Biochemist: Which surface of the target, a bacterial Tol-Pal system-associated acyl-CoA thioesterase, does this minibinder cover? Here are the starting sequences.

Target: MHEISYRIYYEDTDSGGVVYHANYLKFAERARTDFLRSVGITQSTLAKEQGILFVVRYIEMDLLKGAKLDDMLNIKTNIDKMSGASMVMSQTISTRENLLCKITVKVACVNGDITPVRIPKEIKERFSVQG

Binder: SKNKYEEMYVEVEQDEDGHIKLRIRFPGLTDKQVIELIEYILADSDPGKAQERVEEFLKKYLKLQ

The two are predicted to dock like this:
């Protein structure tokens, strides 16, 4: 399980002071990026050195309650399942008081032609240490 | 028997309390492309128009007939 915090700024909100709905997926993507970094994986380096990247195959988002300006969000990321070429991650976005958003995402490991390739063993091993 | 368009779907729902449920399956989009799509379909925080915007995106981006 990996966690990050993010504070809501004016740029994140509409004129009514409520966070734009699509921004929750931006926060989730940042959290997945930081999760990879926390286990030593930089996506640009992975592409340059191994010619592979992760693409999204599936997203489910349940937006239950909106965030407001100045809210401090906690974004949690877990790997629910890992296969040879894909993984399923679950993410939550919450404040201290409320669960705001639940996200499930399936990503696939692909080459430059967007053809599925196996997740390298050394990458799989990095996630098993995260415990 | 399957083609790539049959494996893709988009579903957007909003309940009476304003909760939004979004479910999308892709042939394979980068996170940047996914965010662009979601911004397009959920523009102005008005999920009631999301279905129309999904259809516009599919016609334009994926060239479906």
């Amino acid at each position: 399980m990996h966690e990050i915090s993010y504070r809501i700024y004016y740029e994140d909100t509409d004129s009514g002071g409520v966070v734009y709905h699509a921004n929750y997926l931006k926060f989730a993507e940042r959290a997945r990026t930081d999760f990879l970094r926390s286990v030593g994986i930089t996506q640009s380096t992975l592409a340059k050195e191994q010619g592979i990247l992760f693409v999204v195959r599936y997203i489910e988002m349940d937006l239950l309650k909106g965030a407001k300006l100045d809210d401090m969000l906690n974004i949690k990321t877990n790997i629910d399942k890992m296969s040879g070429a894909s993984m399923v991650m679950s993410q939550t976005i919450s404040t201290r008081e409320n669960l705001l958003c639940k996200i499930t995402v399936k990503v696939a490991c692909v080459n430059g032609d967007i053809t599925p390739v196996r997740i390298p063993k050394e990458i799989k091993e990095r996630f098993s240490v995260q415990g | 028997s399957k083609n790539k368009y049959e494996e893709m779907y988009v579903e957007v729902e909003q309940d009476e309390d304003g909760h939004i449920k979004l479910r999308i399956r892709f042939p394979g989009l980068t996170d940047k492309q996914v965010i662009e799509l979601i911004e397009y379909i959920l523009a102005d925080s008005d999920p009631g128009k999301a279905q129309e915007r999904v259809e516009e995106f599919l016609k334009k981006y994926l060239k479906l007939q």

Structural biologist: It covers an exposed strand edge and the helix beside it. The binder's second strand and following loop pair with the target backbone from Val56 to Leu63, while its first helix lies against the target helix spanning His21 to Arg32. All structures and binding outcomes here are computed, not measured.

Biochemist: Each round mutates the parent, the best design so far. What does the binder mutation p.Lys21Arg do?

Structural biologist: Predicted binding is unchanged. On the pairing strand, lysine rests against target Asp62, and arginine forms a salt bridge with it. The charges suit each other, but an exposed ion pair may gain little over contact with water. The parent stays.

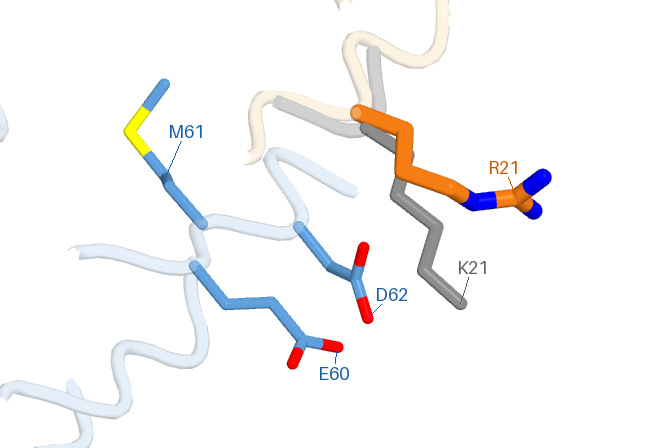
The p.Lys21Arg site beside target Glu60, Met61 and Asp62, with the old side chain gray, the new one orange and target residues blue. In every panel, a dashed line is a polar contact in that particular model; the text counts only contacts that most of the models share.

Biochemist: And p.Leu22Phe + p.Ile24Leu, on the same strand?

Structural biologist: Predicted affinity holds about level, and neither is kept. In the parent, binder Leu22 and Ile24 make backbone hydrogen bonds with target Met61 and Ile59, respectively. The variant cannot be placed reliably on the target, so its contacts are unknown.

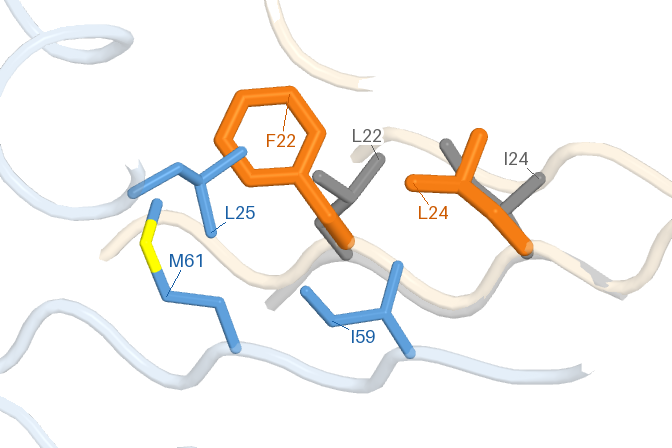
The p.Leu22Phe + p.Ile24Leu sites with target Leu25, Ile59 and Met61.

Biochemist: What about p.Phe26Asn, in the loop after that strand?

Structural biologist: Predicted binding is essentially unchanged, so the parent stands. Binder Phe26 lies against target Val56 and Arg57 and hydrogen-bonds to Arg57 through its backbone. The asparagine variant's position is uncertain, but the result hints that the ring is dispensable.

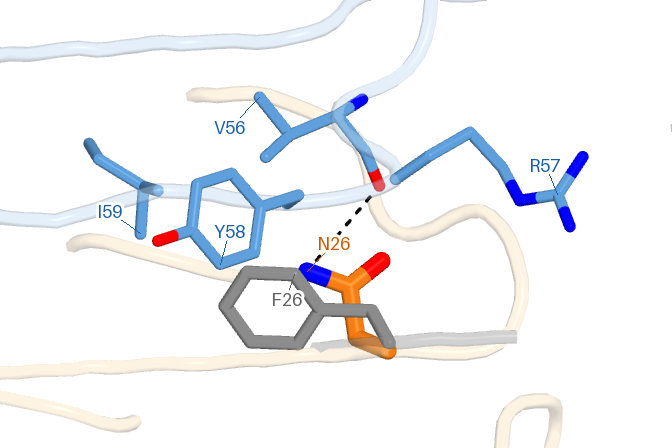
The p.Phe26Asn site near target Val56, Arg57, Tyr58 and Ile59.

Biochemist: How does p.Arg25Asn + p.Phe26Leu fare?

Structural biologist: Predicted affinity increases, and this becomes the parent. Binder Leu26 retains the backbone bonds and contact with target Arg57, though not the contact with Val56. Binder Asn25, like the arginine before it, only grazes target Arg57 and Tyr58. Removing a positive charge near Arg57 may help, but neither mutation can be credited separately.

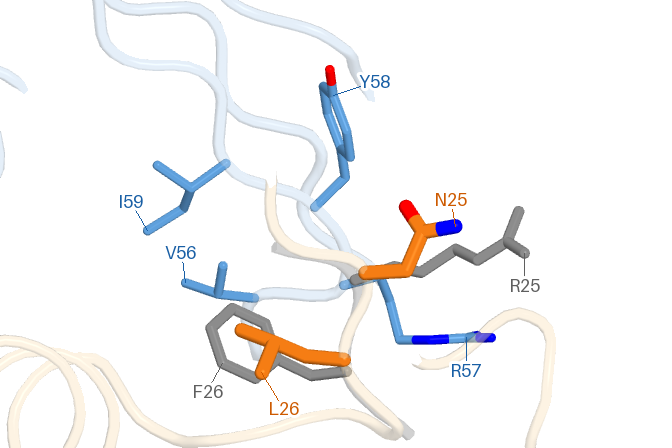
The p.Arg25Asn + p.Phe26Leu sites alongside target Val56, Arg57, Tyr58 and Ile59.

Biochemist: What happens with p.Ile38Val, in the binder's first helix?

Structural biologist: Predicted binding is improved, and valine is carried forward. It touches target Ala22 and Leu25 as isoleucine does, with one carbon fewer. Along the strand, binder Ile24 gains contact with target Ile59, and binder Asn25 now hydrogen-bonds to Arg57 and meets Tyr58, although binder Leu26 loosens its hold on Arg57. The smaller side chain may let the strand settle better.

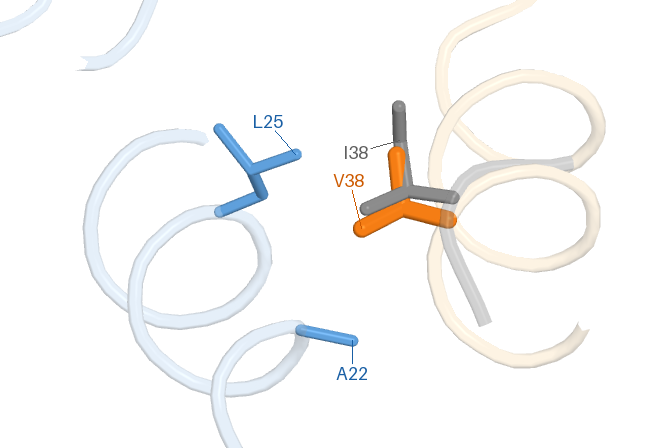
The p.Ile38Val site facing target Ala22 and Leu25.

Biochemist: And p.Tyr9Trp + p.Pro27Gln?

Structural biologist: That pair is expected to hurt and is dropped. Either aromatic residue at position 9, on the binder's first strand, merely brushes target Tyr58. In the loop, Pro27 leans on target Arg57, whereas glutamine makes a backbone hydrogen bond to it. Binder Asn25 loses its contacts with Arg57 and Tyr58, perhaps because proline's rigidity helps shape this stretch.

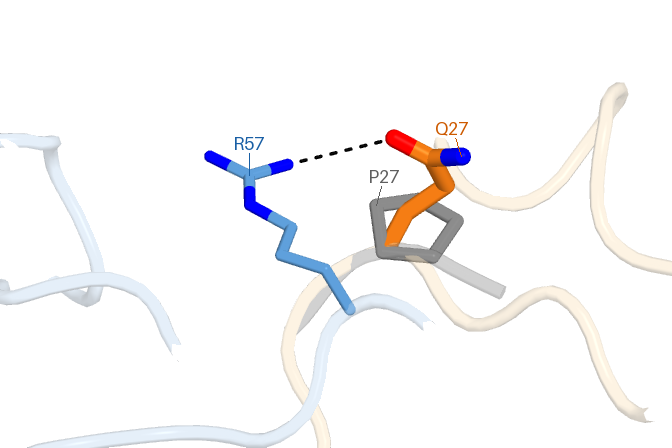
The p.Pro27Gln site next to target Arg57.

Biochemist: What does p.Gly48Glu do in the binder's second helix?

Structural biologist: Predicted affinity increases, so Glu48 joins the parent. Neither residue has a lasting contact with the target, and the interface offers no explanation. Glutamate favors a helix more than glycine does, so it may steady the binder's fold.

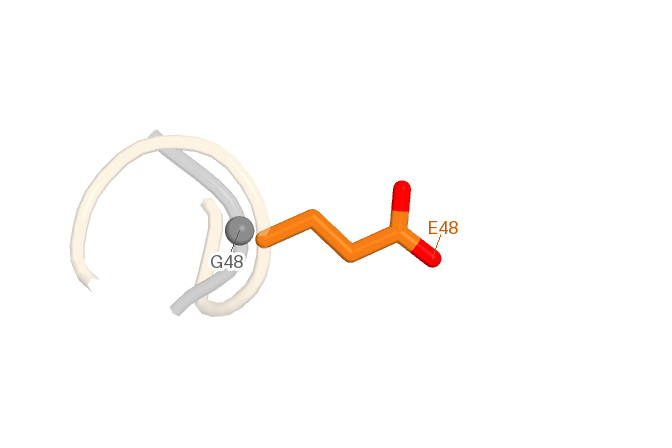
The p.Gly48Glu site, with no target residue close enough to be drawn.

Biochemist: How about p.His19Asn + p.Ile24Phe + p.Leu29Ile + p.Val38Ile?

Structural biologist: Predicted binding is sharply reduced, and the set is discarded. In the parent, binder His19, Ile24 and Leu29 hydrogen-bond to the backbone of target Leu64, Ile59 and Val56, respectively, while Val38 meets the target helix. No dependable bound arrangement emerges for the variant. Restoring Ile38 undoes an earlier gain, but the blame cannot be apportioned.

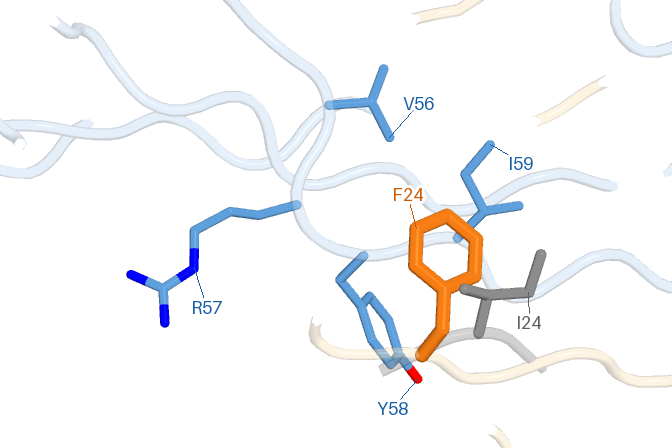
The p.Ile24Phe site by target Val56, Arg57, Tyr58 and Ile59.

Biochemist: And p.Ile20Phe + p.Arg23His + p.Ile24Tyr + p.Glu39Leu?

Structural biologist: Predicted affinity decreases steeply, and the parent is retained. There, binder Ile20 nestles against target His21 and Leu63, and Ile24 against Ile59. Binder Arg23 forms salt bridges with target Glu60 and Asp62, as does binder Glu39 with target Lys26. The variant's placement is unreliable, but bulky rings and lost charge pairing are both plausible causes.

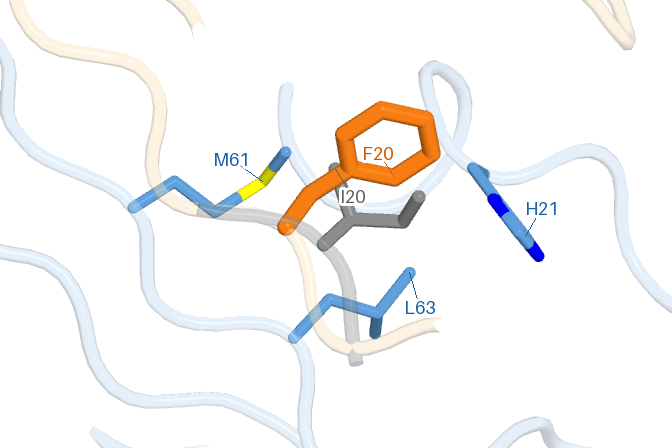
The p.Ile20Phe site among target His21, Met61 and Leu63.

Biochemist: What about p.Leu26Tyr on its own?

Structural biologist: It is expected to hurt badly, so leucine stays. In this parent, binder Leu26 only skims target Val56 and Arg57, while tyrosine shows a backbone hydrogen bond with Arg57. That does not explain the loss. Perhaps the large ring and its hydroxyl fit poorly within the binder's loop.

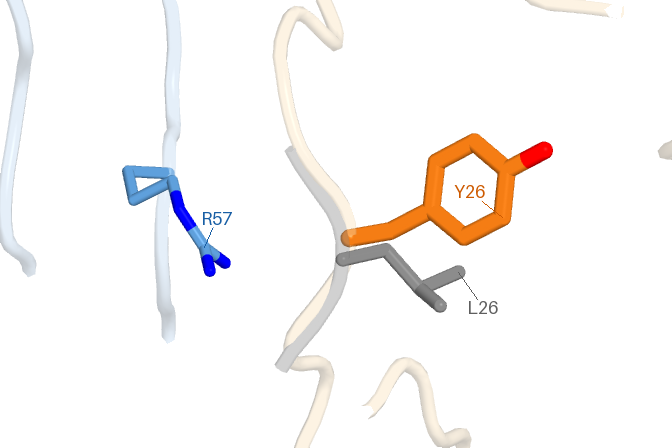
The p.Leu26Tyr site beside target Arg57.

Biochemist: What comes of p.His19Ala + p.Lys21Gln + p.Arg23Val + p.Asp31Trp?

Structural biologist: Predicted binding is reduced, and none is kept. Binder Ala19 loses histidine's hydrogen bond to target Leu64. Binder Gln21 gains hydrogen bonds to target Glu60 and Asp62, but Val23 gives up the salt bridges to them. In the first helix, Trp31 spreads over target Leu25, Glu29, Arg32, Val56 and Ile59, removing aspartate's repulsion with Glu29 but also its salt bridge to Arg32. The broader contact apparently cannot offset the losses.

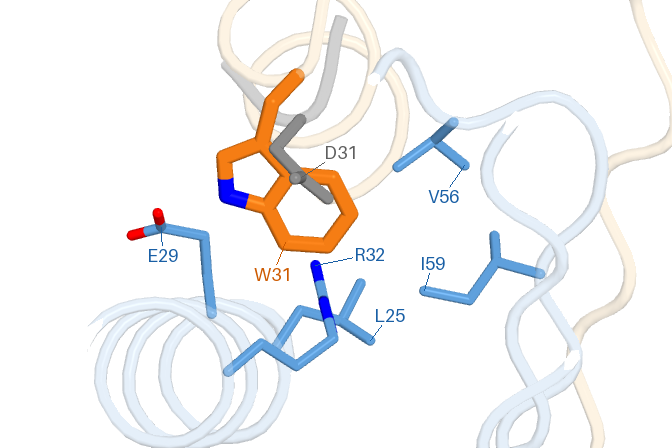
The p.Asp31Trp site with target Leu25, Glu29, Arg32, Val56 and Ile59.

Biochemist: And p.Leu22Ile + p.Gly28Ala?

Structural biologist: Predicted affinity decreases, so both are set aside. Binder Ile22 preserves leucine's backbone pairing and contact with target Met61, and Ala28 in the loop reaches target Val55. Other contacts shift both ways: binder Lys21 gains a salt bridge to target Asp62, while binder Ile20 leaves target His21 and Pro27 leaves Arg57. The loop may need glycine's flexibility, though neither mutation is isolated.

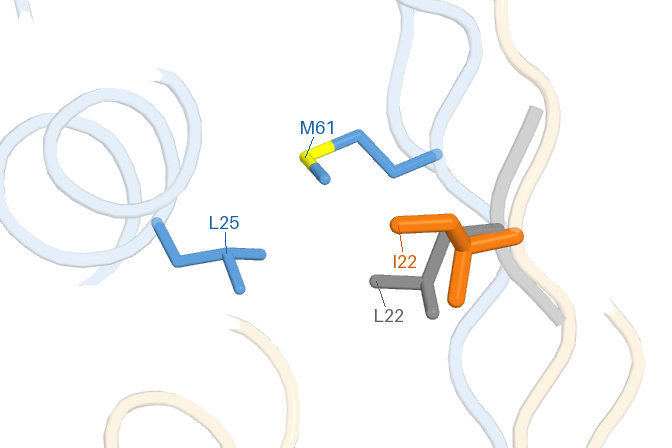
The p.Leu22Ile site near target Leu25 and Met61.

Biochemist: What does p.His19Phe + p.Val38Tyr give?

Structural biologist: Predicted binding is greatly reduced, and the parent remains. Binder Phe19 still touches target Leu64 but cannot hydrogen-bond to its backbone. Binder Tyr38 keeps target Leu25 and loses Ala22, and binder Leu42 parts from target His21. Tyrosine may be too large between the helices, which would fit valine's advantage over isoleucine, but the lost bond could also matter.

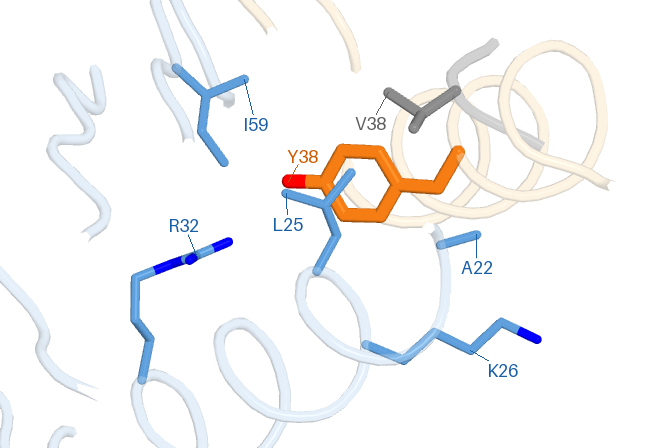
The p.Val38Tyr site with target Ala22, Leu25, Lys26, Arg32 and Ile59.

Biochemist: How does p.Lys21Arg + p.Ala50Arg + p.Glu52Lys + p.Lys63Glu fare?

Structural biologist: This combination is expected to help and becomes the parent. Binder Arg21 forms a salt bridge with target Asp62, which lysine only grazes here. The other mutations lie in the second helix, without persistent target contacts. Since p.Lys21Arg alone makes no difference in the starting design, the gain may depend on those distant charges or on the altered background.

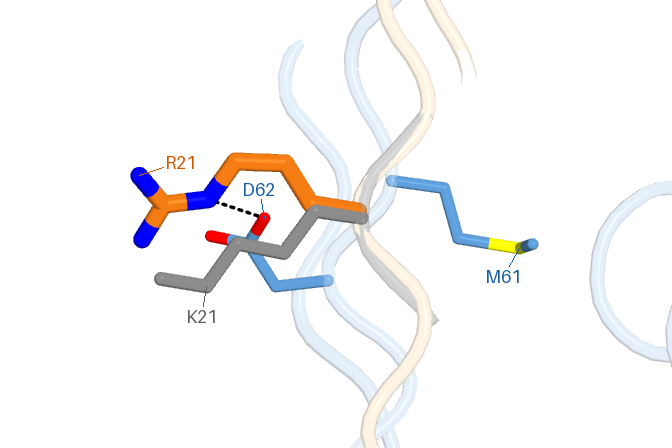
The p.Lys21Arg site opposite target Met61 and Asp62.

Biochemist: What about p.Val34Ala, in the first helix?

Structural biologist: Predicted affinity decreases, and valine is retained. Binder Val34 sits against target Val56, whereas alanine loses that contact and scarcely reaches Ile59. Binder Ile24 also loses its side-chain contact with target Ile59. Alanine probably leaves this hydrophobic patch underfilled.

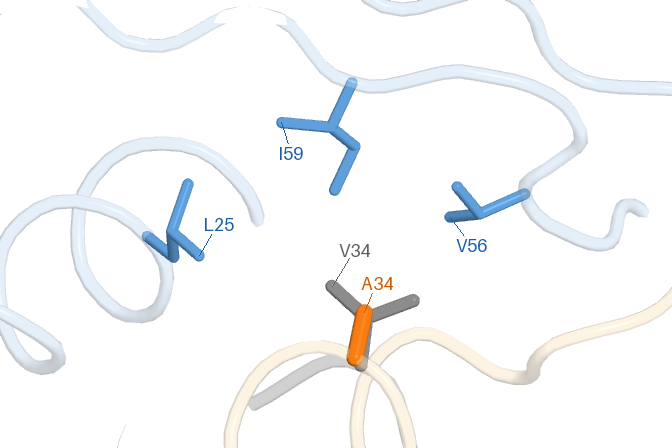
The p.Val34Ala site facing target Leu25, Val56 and Ile59.

Biochemist: And p.Leu22Asn + p.Leu26Val?

Structural biologist: Predicted binding is much reduced, so neither carries forward. Binder Asn22 keeps the backbone pairing with target Met61 but trades hydrophobic contact there for a hydrogen bond to target His21. Binder Val26 lacks the backbone bond that leucine makes with target Arg57 in this parent, and binder Ile20 slips off target Leu63. A polar amide likely suits the greasy surface poorly, though valine may share the blame.

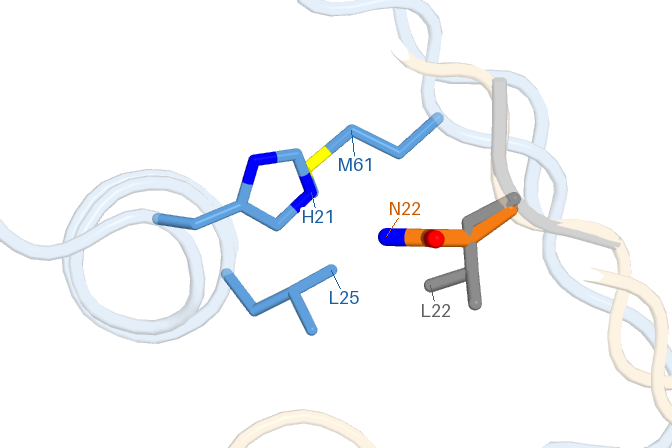
The p.Leu22Asn site with target His21, Leu25 and Met61.

Biochemist: What does p.Ile35Pro do?

Structural biologist: It is expected to hurt and is not kept. Binder Ile35 contacts target Leu25 and Lys26, while proline holds only Lys26. A turn further along, binder Glu39 loses its contact with target Ala22 and its salt bridge to Lys26. Proline lacks a backbone amide hydrogen, so it probably distorts the helix.

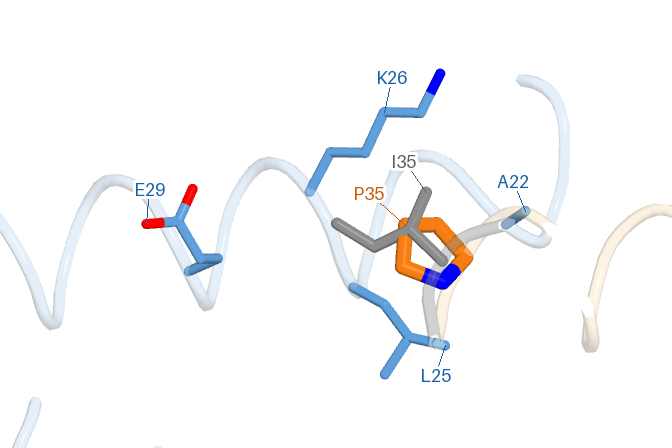
The p.Ile35Pro site against target Ala22, Leu25, Lys26 and Glu29.

Biochemist: Which design is best overall?

Structural biologist: The one carrying p.Lys21Arg + p.Arg25Asn + p.Phe26Leu + p.Ile38Val + p.Gly48Glu + p.Ala50Arg + p.Glu52Lys + p.Lys63Glu. Its predicted binding is greatly improved over the start, and its interface is modelled with confidence.

Its sequence is: SKNKYEEMYVEVEQDEDGHIRLRINLPGLTDKQVIELVEYILADSDPEKRQKRVEEFLKKYLELQ

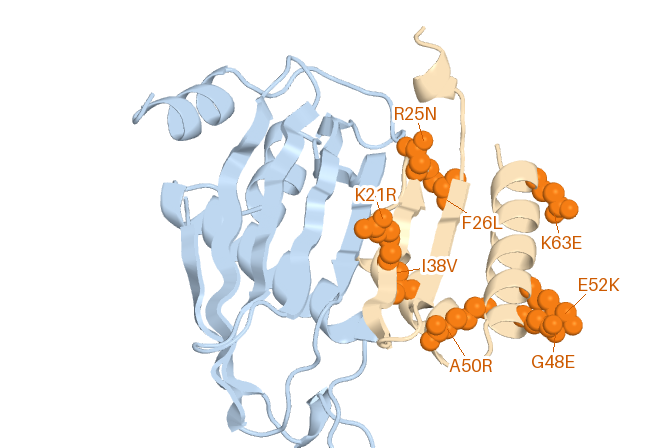
The whole final complex, with the target pale blue, the binder pale orange and side chains that differ from the start as orange spheres.

Biochemist: So what does this target want from a binder?

Structural biologist: The predictions favor backbone pairing along the target strand, through binder Ile20, Leu22, Ile24, Leu26 and Leu29, all aliphatic. Against target Val56 and the neighboring helix, they favor compact hydrophobic residues: binder Val34, Ile35 and Val38.

Around that core, the favored design sets binder His19 at the backbone of target Leu64, and Asn25 and Pro27 at target Arg57. Binder Arg21 and Arg23 face acidic Asp62 and Glu60, while binder Asp31 and Glu39 face basic Arg32 and Lys26. Most of these preferences rest on grouped mutations and are tentative. Away from the interface, glutamate is preferred to glycine at binder position 48.

The predictions argue most clearly against tyrosine at binder position 26, alanine at 34 and proline at 35. Less directly, they discourage large rings at 20, 24 and 38, a polar residue at 22, and giving up the hydrogen bond at 19.